# Editing an antibody Fv against metallothionein

A phenylalanine, the second of an adjacent pair on a loop of metallothionein, sat at the centre of this site, where both chains of the starting antibody Fv met it. All structures and binding outcomes here were computed, and none was checked by experiment.

Target sequence: MEVQLKSEITCPNCGHKKVEEMPTESCQFFYECENCKEVIRPNEGDCCVYCSFGSVKCPSIQKKESCC

Starting design: VH: QVQLVQSGAEVKKPGASVKVSCKASGYTFTDYFINWMRQAPGQGLEWMGWIDPERGNTKYADKFQGRVTFTLDTSISTAYMELSRLRSDDTAVYYCARLEITYLYLDYWGQGTLVTVSS VL: DVVMTQSPLSLPVTLGQPASISCRSSQSLVYPNSNTYFHWYLQKPGQSPQLLIYKVSSRASGVPDRFSGSGSGTDFTLKISRVEAEDVGVYYCMQVFGDKFTFGQGTKLEIK

Computed backbone of the complex, before any changes:
Amino acid sequence: MEVQLKSEITCPNCGHKKVEEMPTESCQFFYECENCKEVIRPNEGDCCVYCSFGSVKCPSIQKKESCC
Amino acid sequence: QVQLVQSGAEVKKPGASVKVSCKASGYTFTDYFINWMRQAPGQGLEWMGWIDPERGNTKYADKFQGRVTFTLDTSISTAYMELSRLRSDDTAVYYCARLEITYLYLDYWGQGTLVTVSS
Amino acid sequence: DVVMTQSPLSLPVTLGQPASISCRSSQSLVYPNSNTYFHWYLQKPGQSPQLLIYKVSSRASGVPDRFSGSGSGTDFTLKISRVEAEDVGVYYCMQVFGDKFTFGQGTKLEIK
């Protein structure tokens, strides 16, 4: 089963888009937007910023595991 | 003046539960996470988890998952930590601290609450 | 699991002399935003911990300029250029990894 490691994250504050390589060994709950410098957090119910704002879900969710 | 004031010392028997309070003042309570740490006698600091007062969600350190619960009473700007099924090695000073969200550091700490677990 | 290891664990220092404390993480976590959320705390005898240095090298409000922090990747250092009596206590490093926080085991600084 092929896990996608690249995700295009969209900043909910300023709309800036960036392709990131997601960590595989931990959830990324805090993310600093490189454009507006705001530290963003997942939406309620999501465990990582990629599940909320990324083009694909974080690796743990793609593997149908629980949030990190 | 930012202040975190914790409840007083507790003595408990093994198997009991303890609930420590942390009353915040001098800032908007919902703007900052509350983190909980403990420090066993002669030992280092140990992170237990955090609670987001704005959203109510929590994160617990793996070691405490299933035994610790964080709750809030936002009407009195107070956070609570409850630890269940106490053991003698849970004897420690328990701290609450405020997390600054932009730089992710613990800027103000409570005075600590000694919890002693003995038979 | 990420482990933060401090060295030395006990640091006796003569007043007025420099001191250096290192903190090493067991692995380098590469985060997309490249920020390093790594901080130093001081716990003076009988007190709660207090923030000393944040984001590797920035001094917290009220911290004297004799304190400095440096490092990157897995290796971080706190330096005190001239130790004073008020510097006695236990120094902790802390780092944010994902949604979890990890403390080092502490370095007890004493005047010998």

Numbering runs sequentially along each chain, and binder residues are marked VH or VL. At the start, target Phe30 lay against VH Phe33, VH Ile101, VH Leu104 and VL Val96, while target Phe29 met VH Phe33, VH Trp50 and VL Asp99. CDR-H2 formed salt bridges to target Arg41, and CDR-L1 hydrogen-bonded to target Glu32.

1. The predicted verdict on VH Lys59Met was an equivalent binder. Neither the lysine nor the methionine at this CDR-H2 position kept any contact with the target, which probably explains why removing the charge mattered so little. The starting design remained the running best.

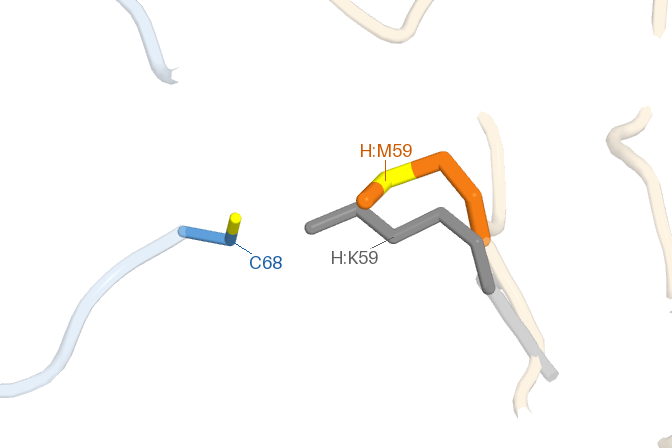
VH Lys59Met with target Cys68, showing the old side chain in gray, the new one in orange and the target in blue. Throughout, dashed lines are the polar contacts of just the one model drawn; only those that persist from model to model count as bonds in the text.

2. The VH Glu54Lys + VH Arg55Val + VL Tyr37Arg variant was expected to bind on par with the running best. In CDR-H2, the lysine replaced a salt bridge to target Arg41 with a like charge, and the valine traded a hydrogen bond to the target Pro42 backbone for packing against target Glu44. In CDR-L1, the arginine bonded to the target Phe30 backbone instead of target Glu32. New hydrogen bonds from VL Tyr31 and VL Asn33 may have offset the losses. The edits were dropped.

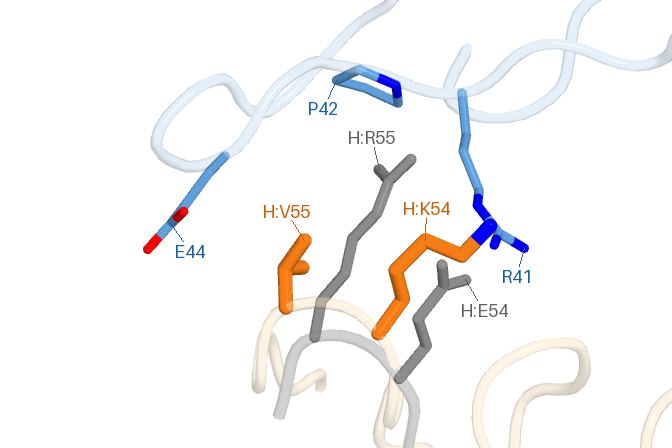
VH Glu54Lys + VH Arg55Val with target Arg41, Pro42 and Glu44.

3. In a word, the prediction for VL Tyr37Phe was better. This CDR-L1 tyrosine had hydrogen-bonded to target Glu32; without its hydroxyl, the ring rested against target Glu32 and Val39. A nonpolar ring plausibly suited the valine and the carbon stem of the glutamate. The gain came despite the loss of the VH Glu54 salt bridge and a VL Asn35 hydrogen bond, and the edit was carried forward.

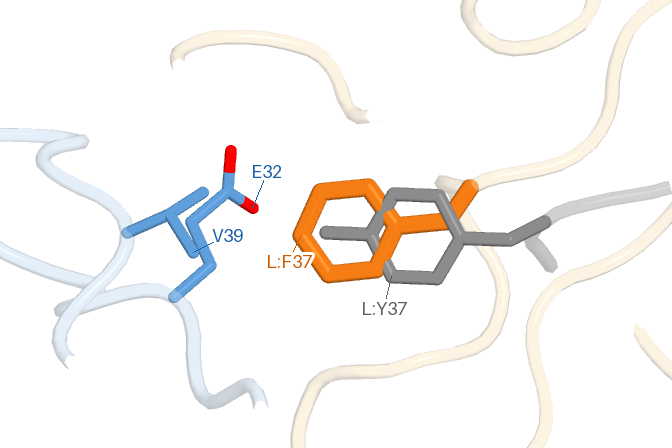
VL Tyr37Phe with target Glu32 and Val39.

4. VL Val30Thr was flagged in the modelling as probably indistinguishable from the running best. The CDR-L1 valine had only grazed target Pro23, and the similarly sized threonine only grazed target Glu21, so the added hydroxyl apparently had little to act on. The edit was not kept.

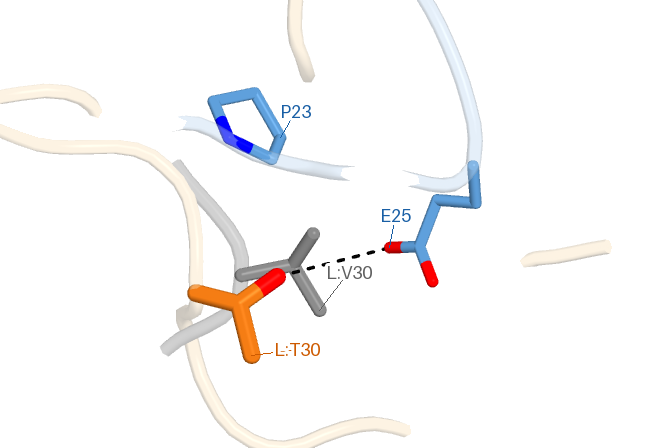
VL Val30Thr with target Pro23 and Glu25.

5. After VH Ile101Gln, predicted binding remained comparable. The CDR-H3 isoleucine had packed against target Phe30 and Arg41, whereas glutamine only brushed target Val39 and Arg41. A new backbone hydrogen bond between VL Gly98 and target Phe30 may have made up the difference. The running best was unchanged.

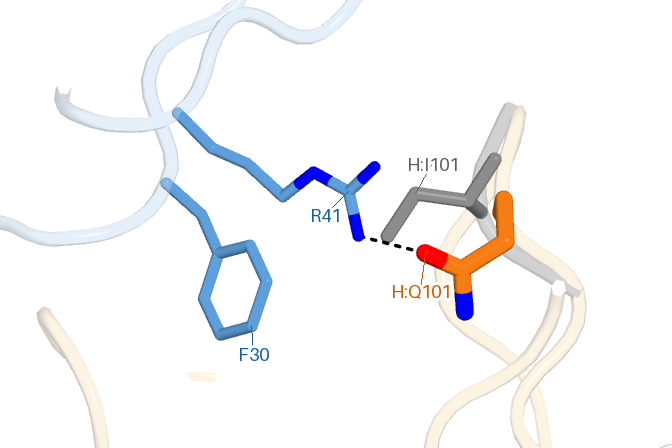
VH Ile101Gln with target Phe30 and Arg41.

6. For VH Arg55Lys, the predicted call was reduced binding. The CDR-H2 arginine had hydrogen-bonded to the target Pro42 backbone and lain against target Glu44; lysine hardly reached either. Since the charge was preserved, the loss pointed to the reach and hydrogen bonding of the guanidinium group. Valine had been tolerated here in step 2, but alongside other edits. Arginine stayed.

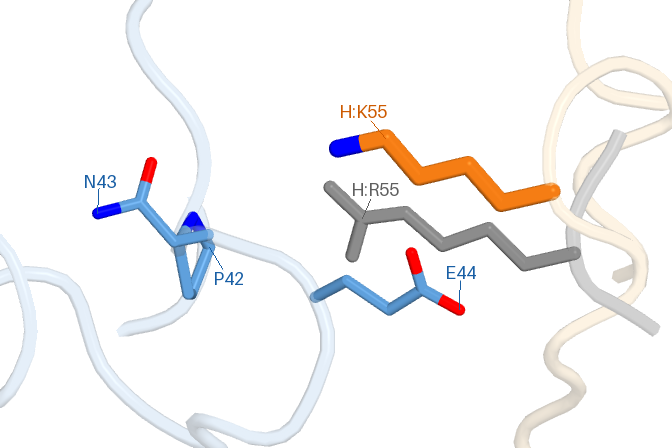
VH Arg55Lys with target Pro42, Asn43 and Glu44.

7. The computed verdict on VH Ile101Leu + VL Phe38Leu was an improved binder. The CDR-H3 leucine touched target Phe30 and Arg41 more lightly than isoleucine had, and VL position 38 in CDR-L1 had no lasting target contact before or after. Elsewhere, VL Gly98 and VL Asp99 gained backbone-to-backbone hydrogen bonds with target Phe30 and Cys27, respectively, while VL Pro32 lost a bond to target Gln28. Better seating of CDR-L3 may explain the gain, though neither edit could be credited alone. Both were carried forward.

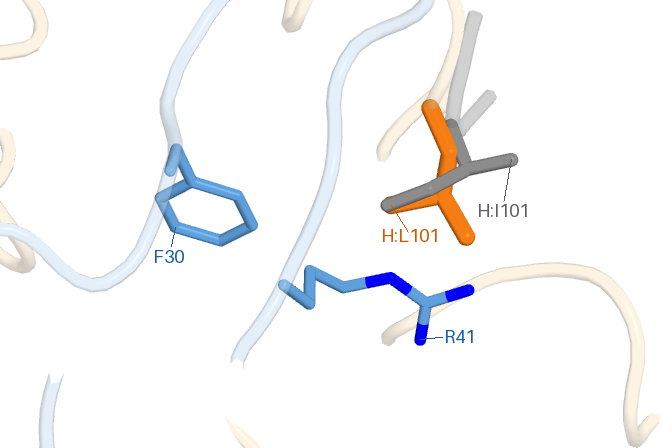
VH Ile101Leu with target Phe30 and Arg41.

8. The VH Phe33Trp variant was expected to bind far more weakly than the running best. The CDR-H1 phenylalanine had covered both target Phe29 and Phe30. Tryptophan met target Phe30 and Arg41 instead, and VH Trp50 lost its contact with target Phe30. The larger ring probably disturbed the fit around the aromatic pair, despite contacts gained elsewhere, and it was discarded.

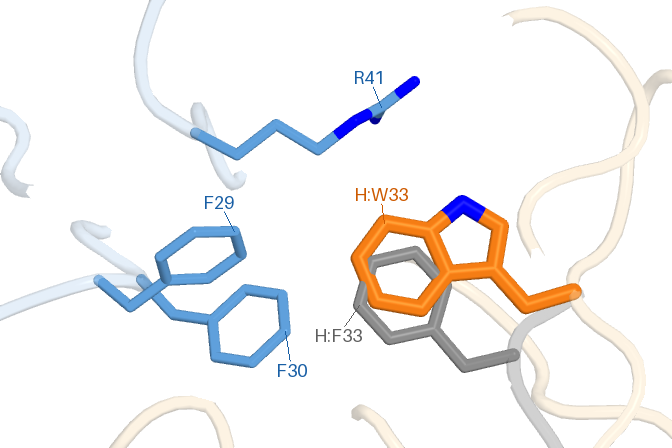
VH Phe33Trp with target Phe29, Phe30 and Arg41.

9. Summed up briefly, VH Leu101Tyr + VH Thr102Asp + VH Leu104Lys was predicted to be far worse. VH Leu104 had packed against target Phe30 and Val39, with the other two CDR-H3 residues making light contact nearby. The variant could not be placed reliably on the target, so its contacts were unknown. Two new charges beside a nonpolar patch were a plausible but unproven cause. None of the edits was kept.

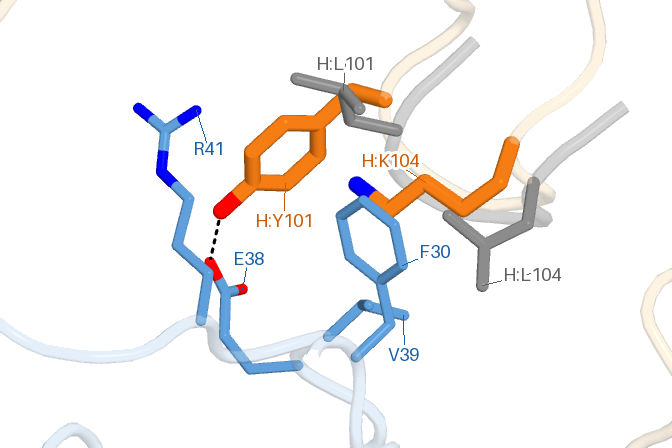
VH Leu101Tyr + VH Leu104Lys with target Phe30, Glu38, Val39 and Arg41.

10. VL Lys100Pro was flagged by prediction as probably looser than the running best. Neither residue at this CDR-L3 position held a target contact, yet VL Gly98 lost its backbone bond to target Phe30, VL Asp99 left target Phe29, and VH Trp50 left target Phe30. Proline restricts the backbone and may have bent the loop out of register. Lysine was retained.

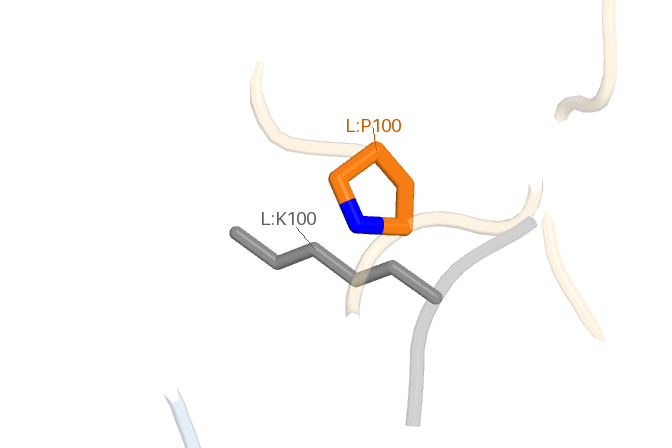
VL Lys100Pro, with no target residue close enough to be drawn.

11. After VH Trp50Val + VH Asn57Leu + VH Leu101Asp, modelled binding deteriorated sharply. The CDR-H2 tryptophan had packed against target Phe29 and Phe30, and the small valine reached neither. VH position 57 still only skimmed target Phe29, while the CDR-H3 aspartate lost a light contact with target Phe30. Removing the large ring was a likely contributor, but this step did not isolate it. All three edits were dropped.

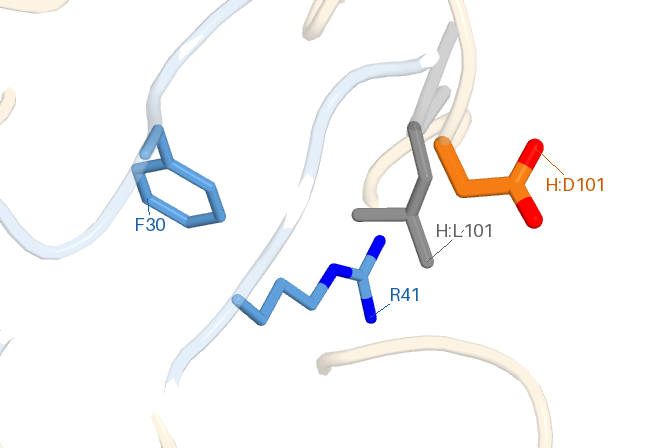
VH Leu101Asp with target Phe30 and Arg41.

12. For VH Phe33Leu + VH Asn57Thr + VL Gly98Ile, the predicted call was weaker binding. The leucine kept target Phe30 but exchanged target Phe29 for Arg41, as tryptophan had in step 8, although the threonine now packed against target Phe29. In CDR-L3, isoleucine lay against target Pro23, Ser26 and Gln28, and the loop's backbone bonds to target Phe30 and Cys27 disappeared. The added contacts apparently could not repay those losses, and the running best stood.

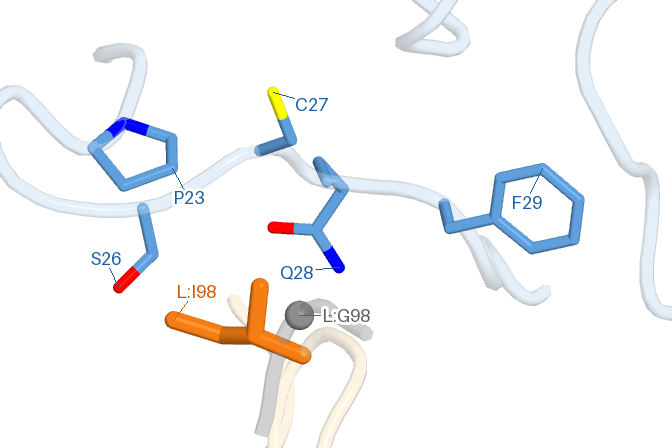
VL Gly98Ile with target Pro23, Ser26, Cys27, Gln28 and Phe29.

13. The predicted verdict on VL Phe97Leu + VL Asp99Ser was an equivalent binder. The leucine gave up only a faint contact with target Ser26. Serine lost the aspartate's packing but hydrogen-bonded to the backbone of target Cys27 and Phe29, and VL Gly98 gained a backbone bond to target Phe29. CDR-L3 seemed to hold the same stretch by other means. Neither edit was adopted.

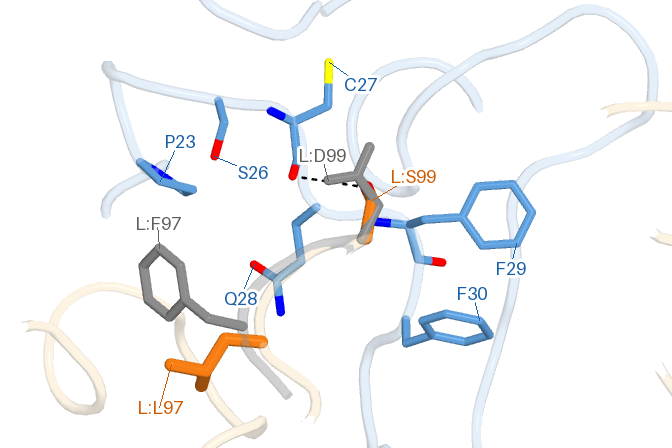
VL Phe97Leu + VL Asp99Ser with target Pro23 and Ser26 through Phe30.

14. The VH Leu104Met + VL Asp99Leu variant was expected to bind much more weakly than the running best. VH Leu104 had covered target Phe30 and Val39, and VL Asp99 had engaged target Cys27 and Phe29. No trustworthy arrangement of the new complex emerged, so contacts could not explain the drop or assign it to either edit. Both were discarded.

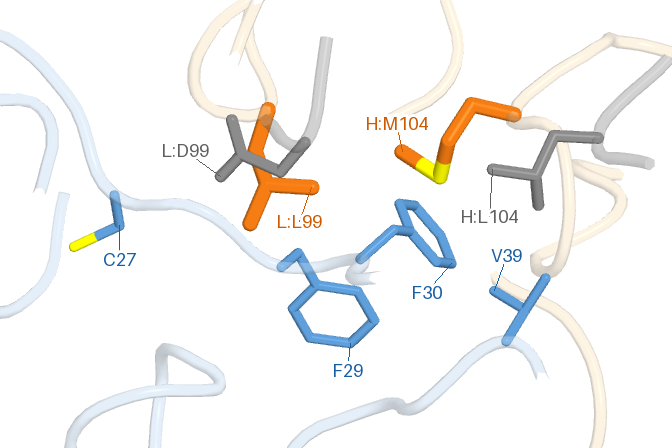
VH Leu104Met + VL Asp99Leu with target Cys27, Phe29, Phe30 and Val39.

15. In two words, the prediction for VL Phe101Lys was far worse. The CDR-L3 ring had packed against target Phe30, which lysine scarcely touched. That target residue also lost its contact with VH Trp50 and its backbone bond to VL Gly98. A flexible, charged chain was probably a poor wall for a nonpolar pocket, and the phenylalanine stayed.

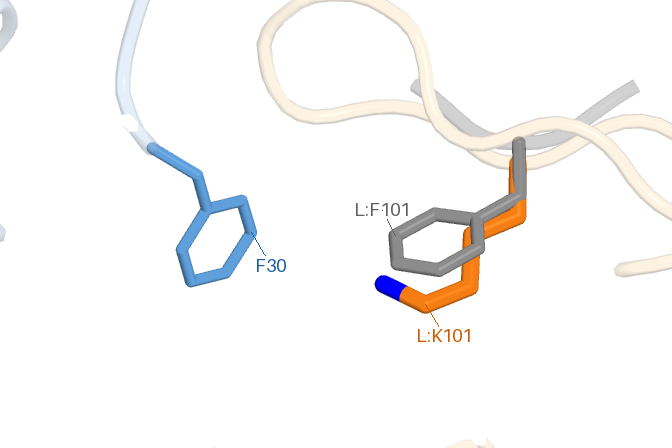
VL Phe101Lys with target Phe30.

16. VH Thr102Ser + VL Val30Thr + VL Asn33Met was flagged in the modelling as probably tighter than the running best. In CDR-L1, the asparagine had packed against target Glu32 and bonded to its backbone; methionine gave up that bond and lay across target Tyr31 and Glu32. VH position 102 still only brushed target Val39, and VL position 30 made no lasting contact. The longer nonpolar chain was the likeliest contributor, though it was never tested alone. All three edits were carried forward.

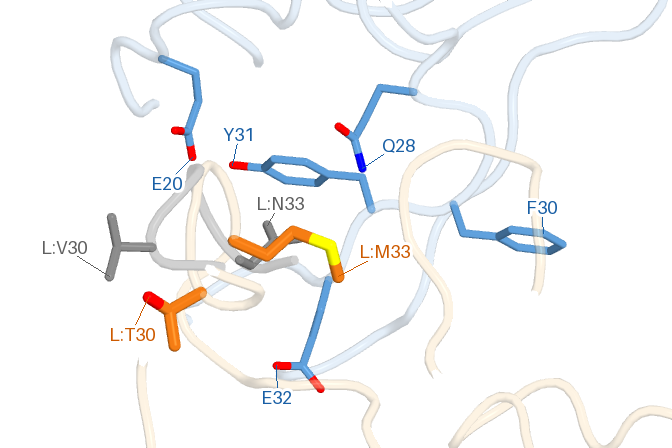
VL Val30Thr + VL Asn33Met with target Glu20, Gln28, Phe30, Tyr31 and Glu32.

17. After VL Pro32Gln, computed binding remained comparable. The CDR-L1 proline had rested against target Gln28, whereas glutamine only grazed target Glu20 and Glu21, and VL Met33 lost its contact with target Glu32. These contacts seemed to matter little on balance, and the running best was kept.

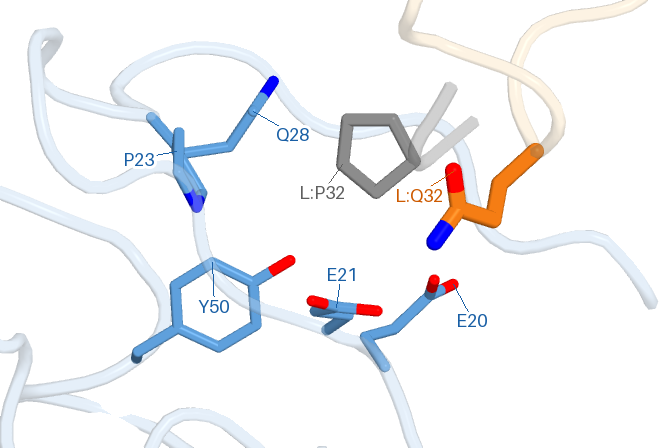
VL Pro32Gln with target Glu20, Glu21, Pro23, Gln28 and Tyr50.

The overall best was the design from step 16, carrying VH Ile101Leu + VH Thr102Ser + VL Val30Thr + VL Asn33Met + VL Tyr37Phe + VL Phe38Leu. It was predicted to bind far better than the start, and its interface was modelled with confidence.

Final design: VH: QVQLVQSGAEVKKPGASVKVSCKASGYTFTDYFINWMRQAPGQGLEWMGWIDPERGNTKYADKFQGRVTFTLDTSISTAYMELSRLRSDDTAVYYCARLELSYLYLDYWGQGTLVTVSS VL: DVVMTQSPLSLPVTLGQPASISCRSSQSLTYPMSNTFLHWYLQKPGQSPQLLIYKVSSRASGVPDRFSGSGSGTDFTLKISRVEAEDVGVYYCMQVFGDKFTFGQGTKLEIK

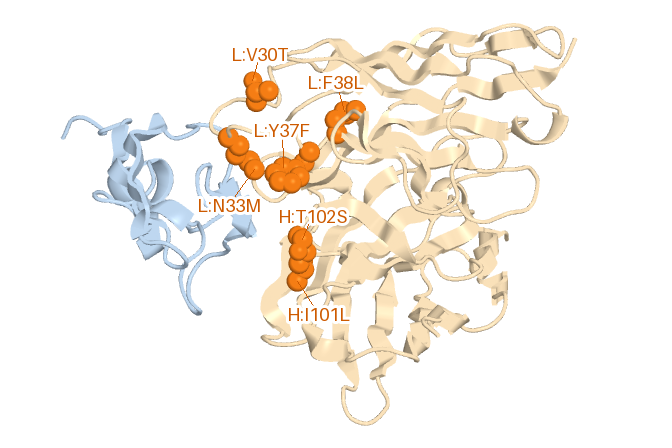
The whole final complex, with the target in pale blue, the binder in pale orange and side chains that differ from the start as orange spheres.

The predictions favored a nonpolar pocket around target Phe29 and Phe30. VH Phe33 and VH Trp50 covered both rings, while VH Leu99, VH Leu104 and VL Phe101 added contacts with target Phe30. Beside the pocket, they favored a CDR-L3 able to pair with the backbone of target Cys27, Phe29 and Phe30, with glycine at VL 98 and a short polar residue, aspartate or serine, at VL 99.

Around target Tyr31, Glu32 and Val39, the predictions preferred phenylalanine to tyrosine at VL 37 and, less certainly, methionine to asparagine at VL 33. VL Asn35 and VL Lys55 supplied a hydrogen bond and a salt bridge to target Glu32 in the final design. At VH 55, arginine served the target Pro42 backbone better than lysine did.

The clearest things to avoid were a larger ring at VH 33, lysine in place of the ring at VL 101, and proline at VL 100. Every variant that replaced VH Trp50, VH Leu104 or VL Gly98 was also predicted to bind worse, though each carried other edits too.